Minibinder variants against type-4 uracil-DNA glycosylase

The surface covered by the binder on type-4 uracil-DNA glycosylase, an enzyme that removes uracil from DNA, is made of helices and adjoining loops from two separate stretches of the chain. The binder was a helical miniprotein of 70 residues. All structures and effects on binding described here are computed estimates, and none has been tested by experiment.

Target sequence: MYIPSLFDNLEEENKQKENSSKLKLSDILIEAKNCKKCKLSETRINVVFGEGPMNPDIMVIGEGPGETEDIQGLPFVGKAGQLLTKIFESVSLNRKDIYITNVVKCRPPGNRNPLPEEIEQCRPFLDAQIKILNPKIIILLGAVACKTILKNFSSITKIRGEIILQDNRYYIPMFHPSYLLRNASRSIGSPRWLTWKDIQKVKQFIEEN

Starting binder sequence: RERVPLTEEDLEFAREIAAELRRLAAEEPSPAAGRRRIQELLNFLRIMAEADKDEVGLDVLDEVEERLAQ

Structure prediction before any mutation:
């Protein structure tokens, strides 16, 4: 005999949790759009908070917005971001199913690296996104993202492609696509070759978990 | 795209890539999984070469595909 009330309660609990996450993240987004904690607020055009589903399997954390991202208010839409999208497509991952953000939400002037103070003052938004979205695995793109998140970071060349368990969350460091744009070597073992191996590990992890 | 004759160094590189792709495919639990892995690797490498506008690189990858089909 079918017992609809049991299944209805489970379905309602899942819907309530998803709606609660949307409300929490929307409150954080409003705070971020009005944020003036660091000097990046003085030069940004738009706050680039992040984009993607509210219950992602995969979350991506880059360094910060570039010029195109700042203008459009969307993460990873410039040349590096377009390459990132193609990297996902090469292993049949759909960017629409991935939540994408950066360590800092405001563009550093001249596309310089964000300063330690800017990262620290922006960090609460990133921490809230990770907690609320609760992804199965987090891709850390580039050394700045890795240094920000990982407790024991030595160098990206040593740890890229390792699936790291930290604080009950899975992370995988990967080369930033802007580094790949600047490094065109075709050699086996090159940054591009290694990036293919790393994204395959992400796909395999999701398929197994 | 414009076709450029491959140097002996480019041909040796294509042989190295083909050999490595065969090795990686052999680690898979089945021949079908191995062929899928090879194709995904080739697709990725083509995306990179296209992003660089690297016509020699694309010709090398064509050579790799021909060798893998043998």
């Amino acid at each position: 005999m079918y017992i609809p009330s049991l299944f209805d309660n489970l379905e309602e609990e899942n819907k309530q949790k998803e709606n609660s996450s949307k409300l929490k993240l929307s409150d954080i987004l409003i705070e971020a759009k009005n944020c003036k904690k660091c000097k990046l607020s003085e030069t940004r055009i738009n706050v680039v908070f992040g984009e993607g589903p509210m219950n992602p399997d995969i979350m991506v954390i880059g360094e910060g917005p570039g010029e195109t991202e700042d203008i459009q208010g969307l993460p990873f839409v410039g040349k590096a971001g377009q390459l990132l999208t193609k990297i996902f497509e090469s292993v049949s991952l759909n960017r629409k199913d991935i939540y994408i953000t950066n360590v800092v939400k405001c563009r550093p002037p001249g596309n310089r690296n964000p300063l330690p103070e800017e990262i620290e003052q922006c960090r609460p938004f990133l921490d809230a996104q990770i907690k609320i979205l609760n992804p199965k695995i987090i891709i850390l793109l580039g050394a700045v993202a890795c240094k920000t998140i990982l407790k024991n970071f030595s160098s990206i060349t040593k740890i890229r492609g390792e699936i790291i368990l930290q604080d009950n969350r899975y992370y995988i460091p990967m080369f930033h696509p802007s580094y790949l744009l600047r490094n065109a070597s075709r050699s086996i073992g090159s940054p591009r070759w290694l990036t293919w191996k790393d994204i395959q590990k992400v796909k395999q992890f999701i398929e197994e978990n | 795209r414009e076709r450029v004759p491959l140097t002996e160094e480019d041909l040796e590189f294509a042989r190295e890539i083909a050999a490595e792709l065969r090795r990686l495919a052999a680690e898979e639990p089945s021949p079908a999984a191995g062929r899928r892995r090879i194709q995904e690797l080739l697709n990725f490498l083509r995306i990179m070469a296209e992003a660089d506008k690297d016509e020699v690189g694309l010709d090398v990858l064509d050579e790799v595909e021909e060798r893998l089909a043998q």

One stretch of the target site runs from Leu83 to Ser92 and the other from Leu180 to Lys203. The starting design could not be placed on the target with confidence. Each variant was made from the best design so far and compared with it.

Variant 1. The predicted affinity of the Glu20→Asp variant came out behind that of the starting design. The edit shortened an acidic side chain in the binder's first helix by one carbon. Neither design had a dependable binding pose, so no contact could explain the loss. Glu20 was kept.

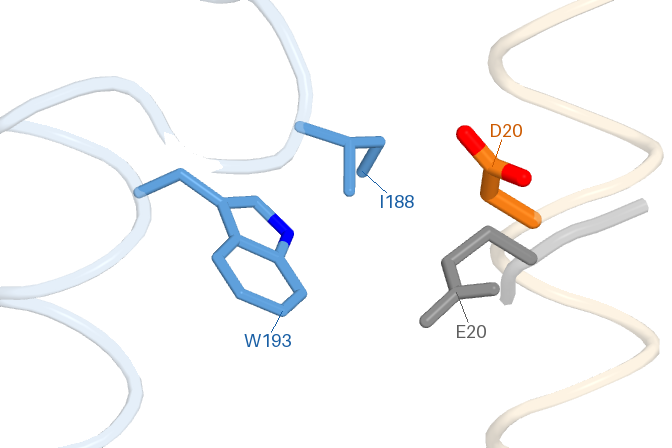
Glu20→Asp near target Ile188 and Trp193, with the old side chain in gray, the new one in orange and target residues in blue. Throughout, dashed lines are the polar contacts of just the one model drawn; the description keeps to bonds found in a majority of the models.

Variant 2. The outcome of Phe44→Tyr was no real change in predicted binding. The edit added a hydroxyl to an aromatic ring in the binder's second helix. The placement on the target remained uncertain, so the result said little about how well a hydroxyl would suit a formed interface. Phe44 stayed.

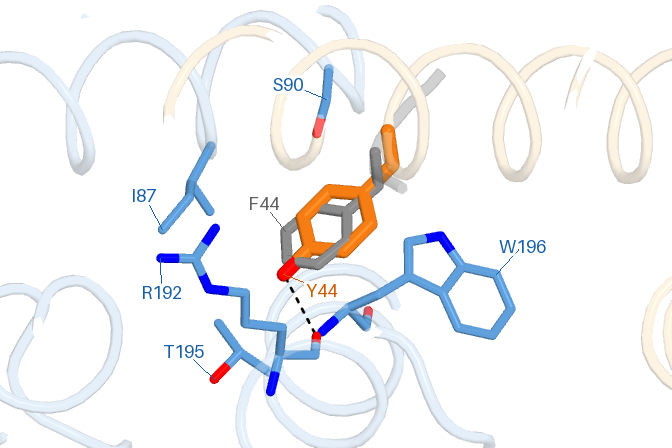
Phe44→Tyr with target Ile87, Ser90, Arg192, Thr195 and Trp196.

Variant 3. With Asp52→Glu + Gly57→Arg, predicted binding went down. The first edit lengthened an acidic side chain in the second helix, and the second put a long, positively charged one into the third helix. There was still no reliable pose to interpret, and the loss could not be assigned to either edit. Both were dropped.

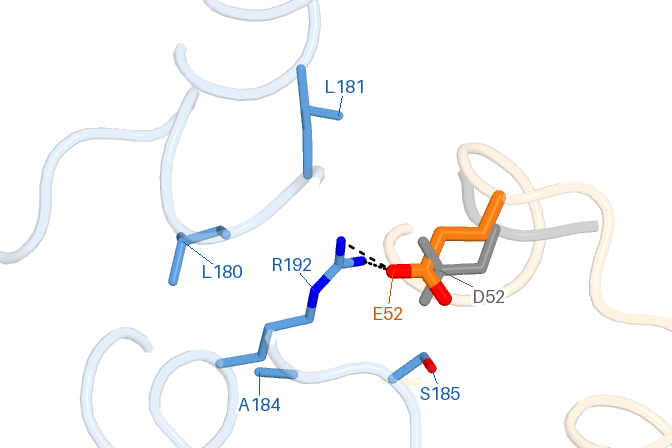
Asp52→Glu with target Leu180, Leu181, Ala184, Ser185 and Arg192.

Variant 4. Computed affinity following Glu16→Asp + Met48→Phe turned out higher. The binder now took up a defined position on the target. Asp16, in the first helix, only grazed the target's Ile188, while Phe48, in the second, lay against Leu83, Leu180 and Arg192. A rigid aromatic ring may suit two leucines and the long stem of an arginine better than a flexible methionine does, although this pair of edits could not show which one was responsible. Both were carried forward.

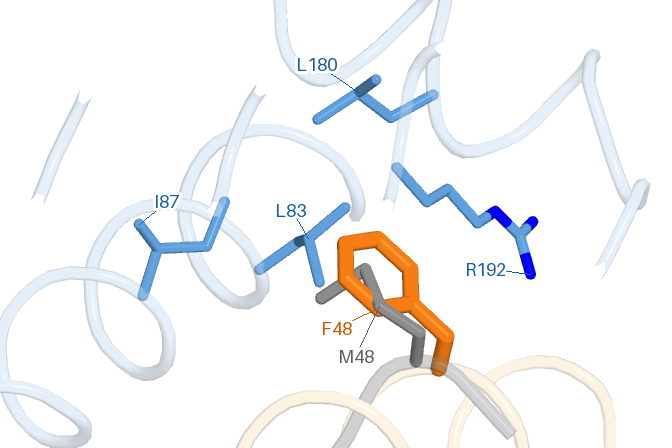
Met48→Phe with target Leu83, Ile87, Leu180 and Arg192.

Variant 5. For the Phe48→Val variant, the expected strength of binding shrank sharply. Phe48 had reached the target's Leu83, Leu180 and Arg192, and with valine the binder no longer held a dependable pose. Valine is also hydrophobic, but it is probably too short to span those residues. Phe48 was retained.

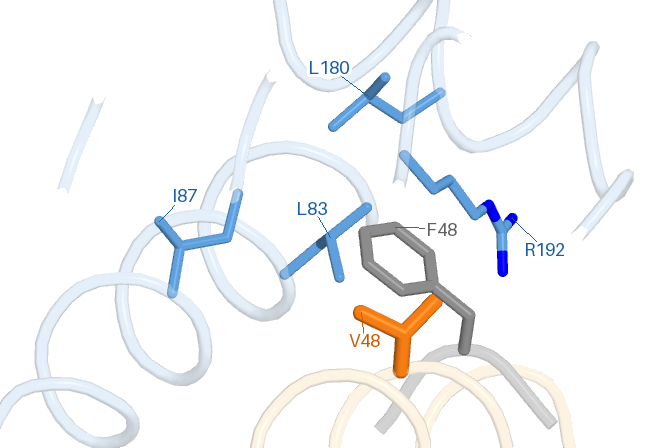
Phe48→Val with target Leu83, Ile87, Leu180 and Arg192.

Variant 6. The predicted affinity of the Asp54→Gln variant came out far ahead of the best design so far. In the loop after the binder's second helix, Asp54 had formed a salt bridge with the target's Arg186. The longer, neutral glutamine hydrogen-bonded to that arginine and also rested against it. Contacts shifted along the first helix too: binder Asp16 settled against Ile188 and hydrogen-bonded to its backbone, and binder Glu20 gained a hydrogen bond to Trp196. Meanwhile, binder Phe13, Glu20 and Leu24 lost their packing with Ser187, Ile188 and Trp196, respectively. The gain may therefore reflect a better seating of the whole binder as well as the local change. Gln54 was adopted.

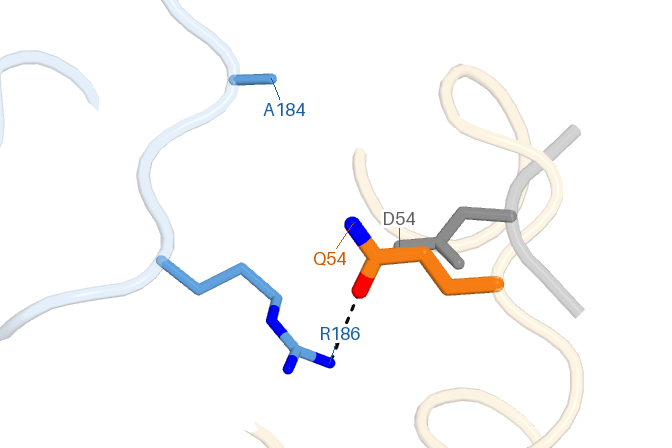
Asp54→Gln with target Ala184 and Arg186.

Variant 7. The outcome of Ile47→Val was a gain in predicted binding. Both side chains, on the binder's second helix, leaned on the target's Lys86, so the contacts alone did not explain the gain. Losing one carbon may have eased a tight fit while leaving a branched, nonpolar group against the lysine's stem. Val47 was carried forward.

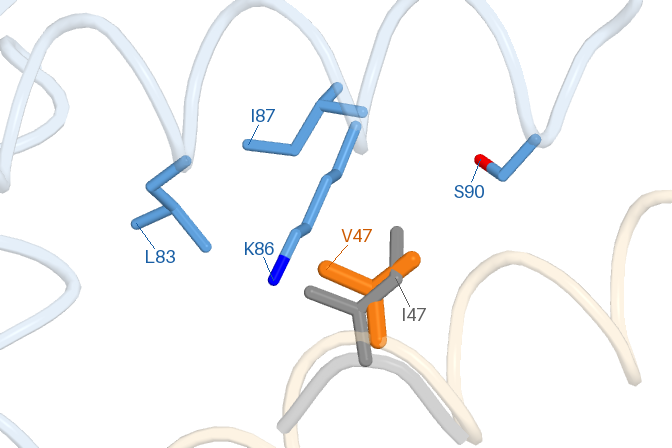
Ile47→Val with target Leu83, Lys86, Ile87 and Ser90.

Variant 8. With Asp16→Glu + Phe48→Met, predicted binding went down steeply. The edits restored the starting residues at both positions. Asp16 had touched the target's Ile188 and hydrogen-bonded to its backbone, and Phe48 had nestled among Leu83, Ile87, Leu180 and Arg192. Without them the pose became uncertain, even with Val47 and Gln54 present. This suggested that at least one of the two was needed, and both stayed.

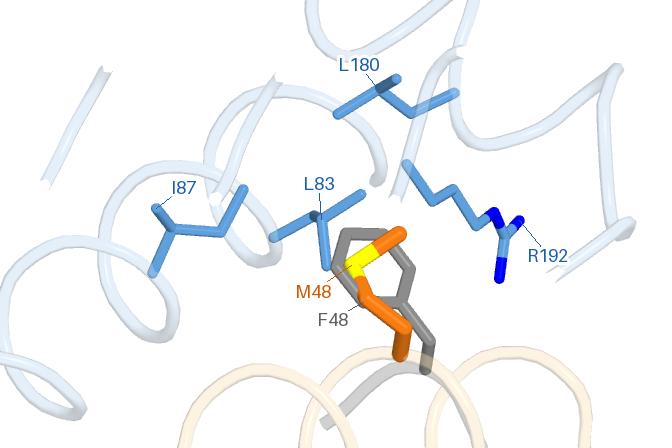
Phe48→Met with target Leu83, Ile87, Leu180 and Arg192.

Variant 9. Modeled affinity following Arg36→His turned out much lower. Neither residue at this position in the binder's second helix touched the target consistently, so the contacts gave no explanation. Histidine is shorter, mostly uncharged and less favorable in a helix than arginine, and an indirect effect on the binder's structure or charge is possible. Arg36 was kept.

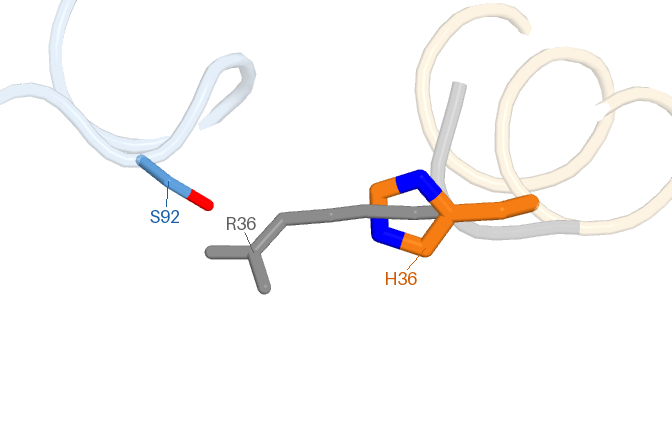
Arg36→His near target Ser92.

Variant 10. For the Val60→Ile variant, the predicted strength of binding grew. Position 60, in the binder's third helix, had no lasting contact with the target before or after the edit. The extra carbon may have improved packing within the binder, but nothing at the interface accounted for the result. Ile60 was adopted.

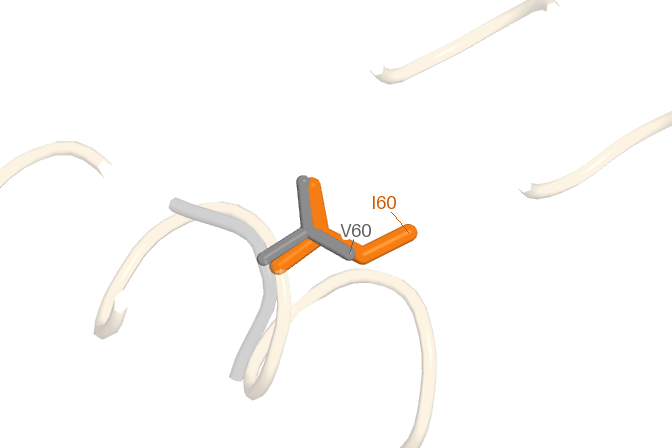
Val60→Ile, with no target residue close enough to be drawn.

Variant 11. The computed affinity of the Phe44→Glu variant came out far behind the best design so far. Phe44 had sat among the target's Ile87, Arg192, Thr195 and Trp196, and with glutamate no convincing pose remained. The edit removed a broad ring and put a charge on a largely nonpolar patch, a cost that the nearby arginine apparently could not offset. The neutral result for tyrosine in variant 2 was compatible with a need for a ring, though it came from a design with an uncertain pose. Phe44 stayed.

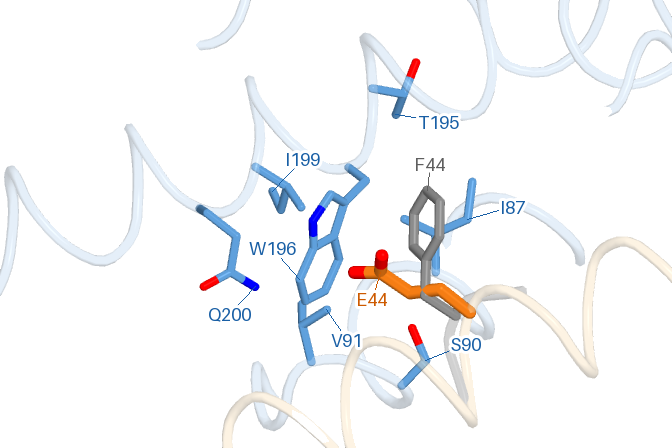
Phe44→Glu, with the variant laid onto the earlier design's pose, among target Ile87, Ser90, Val91, Thr195 and Trp196.

Variant 12. The outcome of Asp16→Asn was essentially no change in predicted binding. Asparagine kept the contacts that aspartate had made with the target's Ile188 and Trp193, but lost the hydrogen bond to the Ile188 backbone. The two side chains are similar in size, which suggested that neither the negative charge nor that bond was essential. Asp16 remained in place.

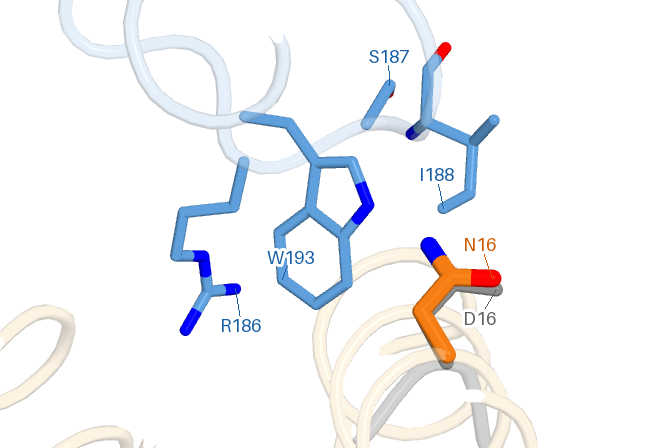
Asp16→Asn with target Arg186, Ser187, Ile188 and Trp193.

Variant 13. With Val47→Ala, expected binding dropped heavily. Val47 had rested on the target's Lys86, and the alanine variant could not be placed reliably. Taken with variant 7, this pointed to a preferred size: isoleucine was probably a little too bulky, and alanine too small to maintain the packing. Val47 was retained.

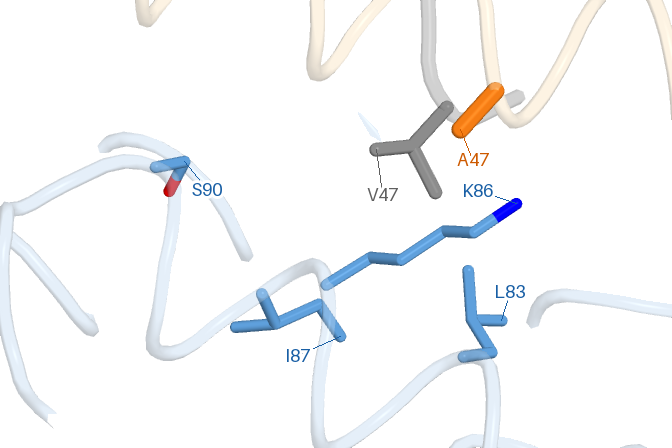
Val47→Ala with target Leu83, Lys86, Ile87 and Ser90.

Variant 14. Predicted affinity following Phe48→Met turned out far lower. The ring's contacts with the target's Leu83, Ile87, Leu180 and Arg192 gave way to an uncertain pose. Because Asp16 was left intact, this variant showed that the methionine alone was enough to cause a loss like that in variant 8. With valine also disfavored, the patch appeared to need the breadth and rigidity of a ring. Phe48 was kept.

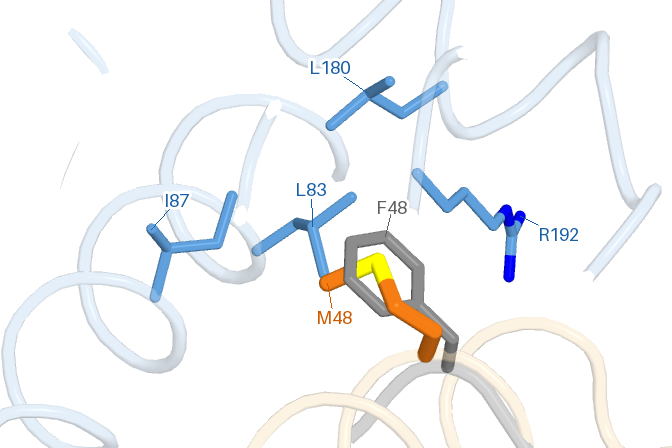
Phe48→Met with target Leu83, Ile87, Leu180 and Arg192.

Variant 15. For the Ile17→Lys variant, the modeled strength of binding shrank greatly. Ile17, in the binder's first helix, had only brushed the target's Trp193, yet with lysine the pose was no longer dependable. So light a contact hardly explained the loss. Isoleucine may help hold the binder's helices together, a role for which a charged side chain is poorly suited. Ile17 stayed.

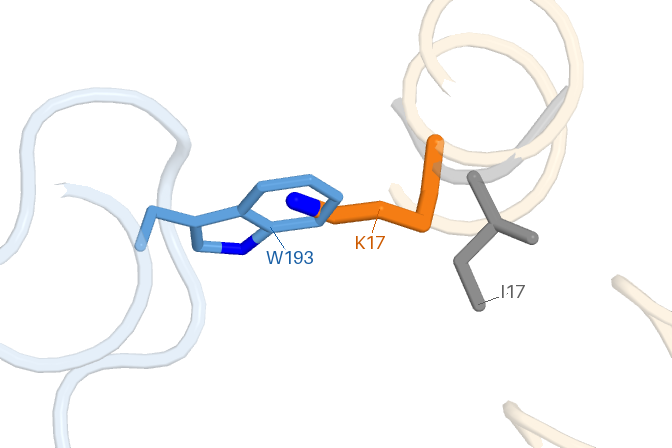
Ile17→Lys, with the variant laid onto the earlier design's pose, next to target Trp193.

The best design overall was variant 10, which differed from the start by Glu16→Asp + Ile47→Val + Met48→Phe + Asp54→Gln + Val60→Ile. It had a confidently modeled interface and was predicted to bind far better than the starting design.

Final binder sequence: RERVPLTEEDLEFARDIAAELRRLAAEEPSPAAGRRRIQELLNFLRVFAEADKQEVGLDILDEVEERLAQ

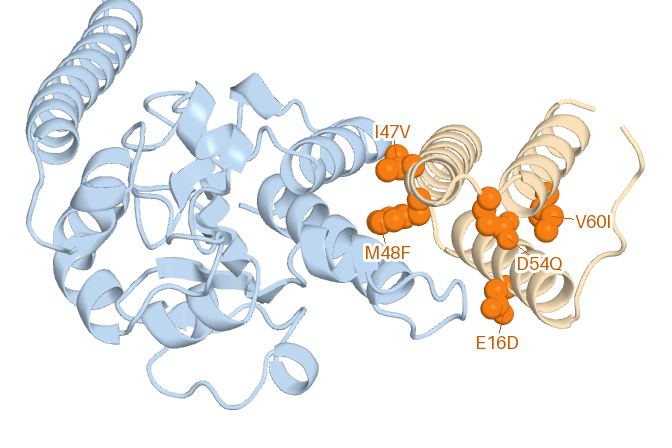
The whole final complex, with the target in pale blue, the binder in pale orange and the side chains that differ from the start as orange spheres.

The predictions favor a binder whose second helix presents two aromatic rings to this target: Phe48 against Leu83, Ile87, Leu180 and Arg192, and Phe44 against Ile87, Arg192, Thr195 and Trp196. Beside them, they favor a compact, branched Val47 on the target's Lys86. At the target's 186–188 loop, they favor glutamine over aspartate at binder position 54 and accept either aspartate or asparagine at position 16.

Other contacts supported the final model, although their individual worth was not established. Binder Leu41 and Leu45 covered Trp193, and binder Glu20 hydrogen-bonded to Trp196. Binder Arg37 and Glu40 hydrogen-bonded to Gln200, while binder Asp10, Glu40 and Asp52 formed salt bridges with Arg186, Lys203 and Arg192, respectively.

The predictions argue against valine or methionine at binder position 48, glutamate at 44 and alanine at 47. They also favor keeping Ile17, Arg36 and Ile60 in the binder, all of which mattered despite making little or no contact with the target.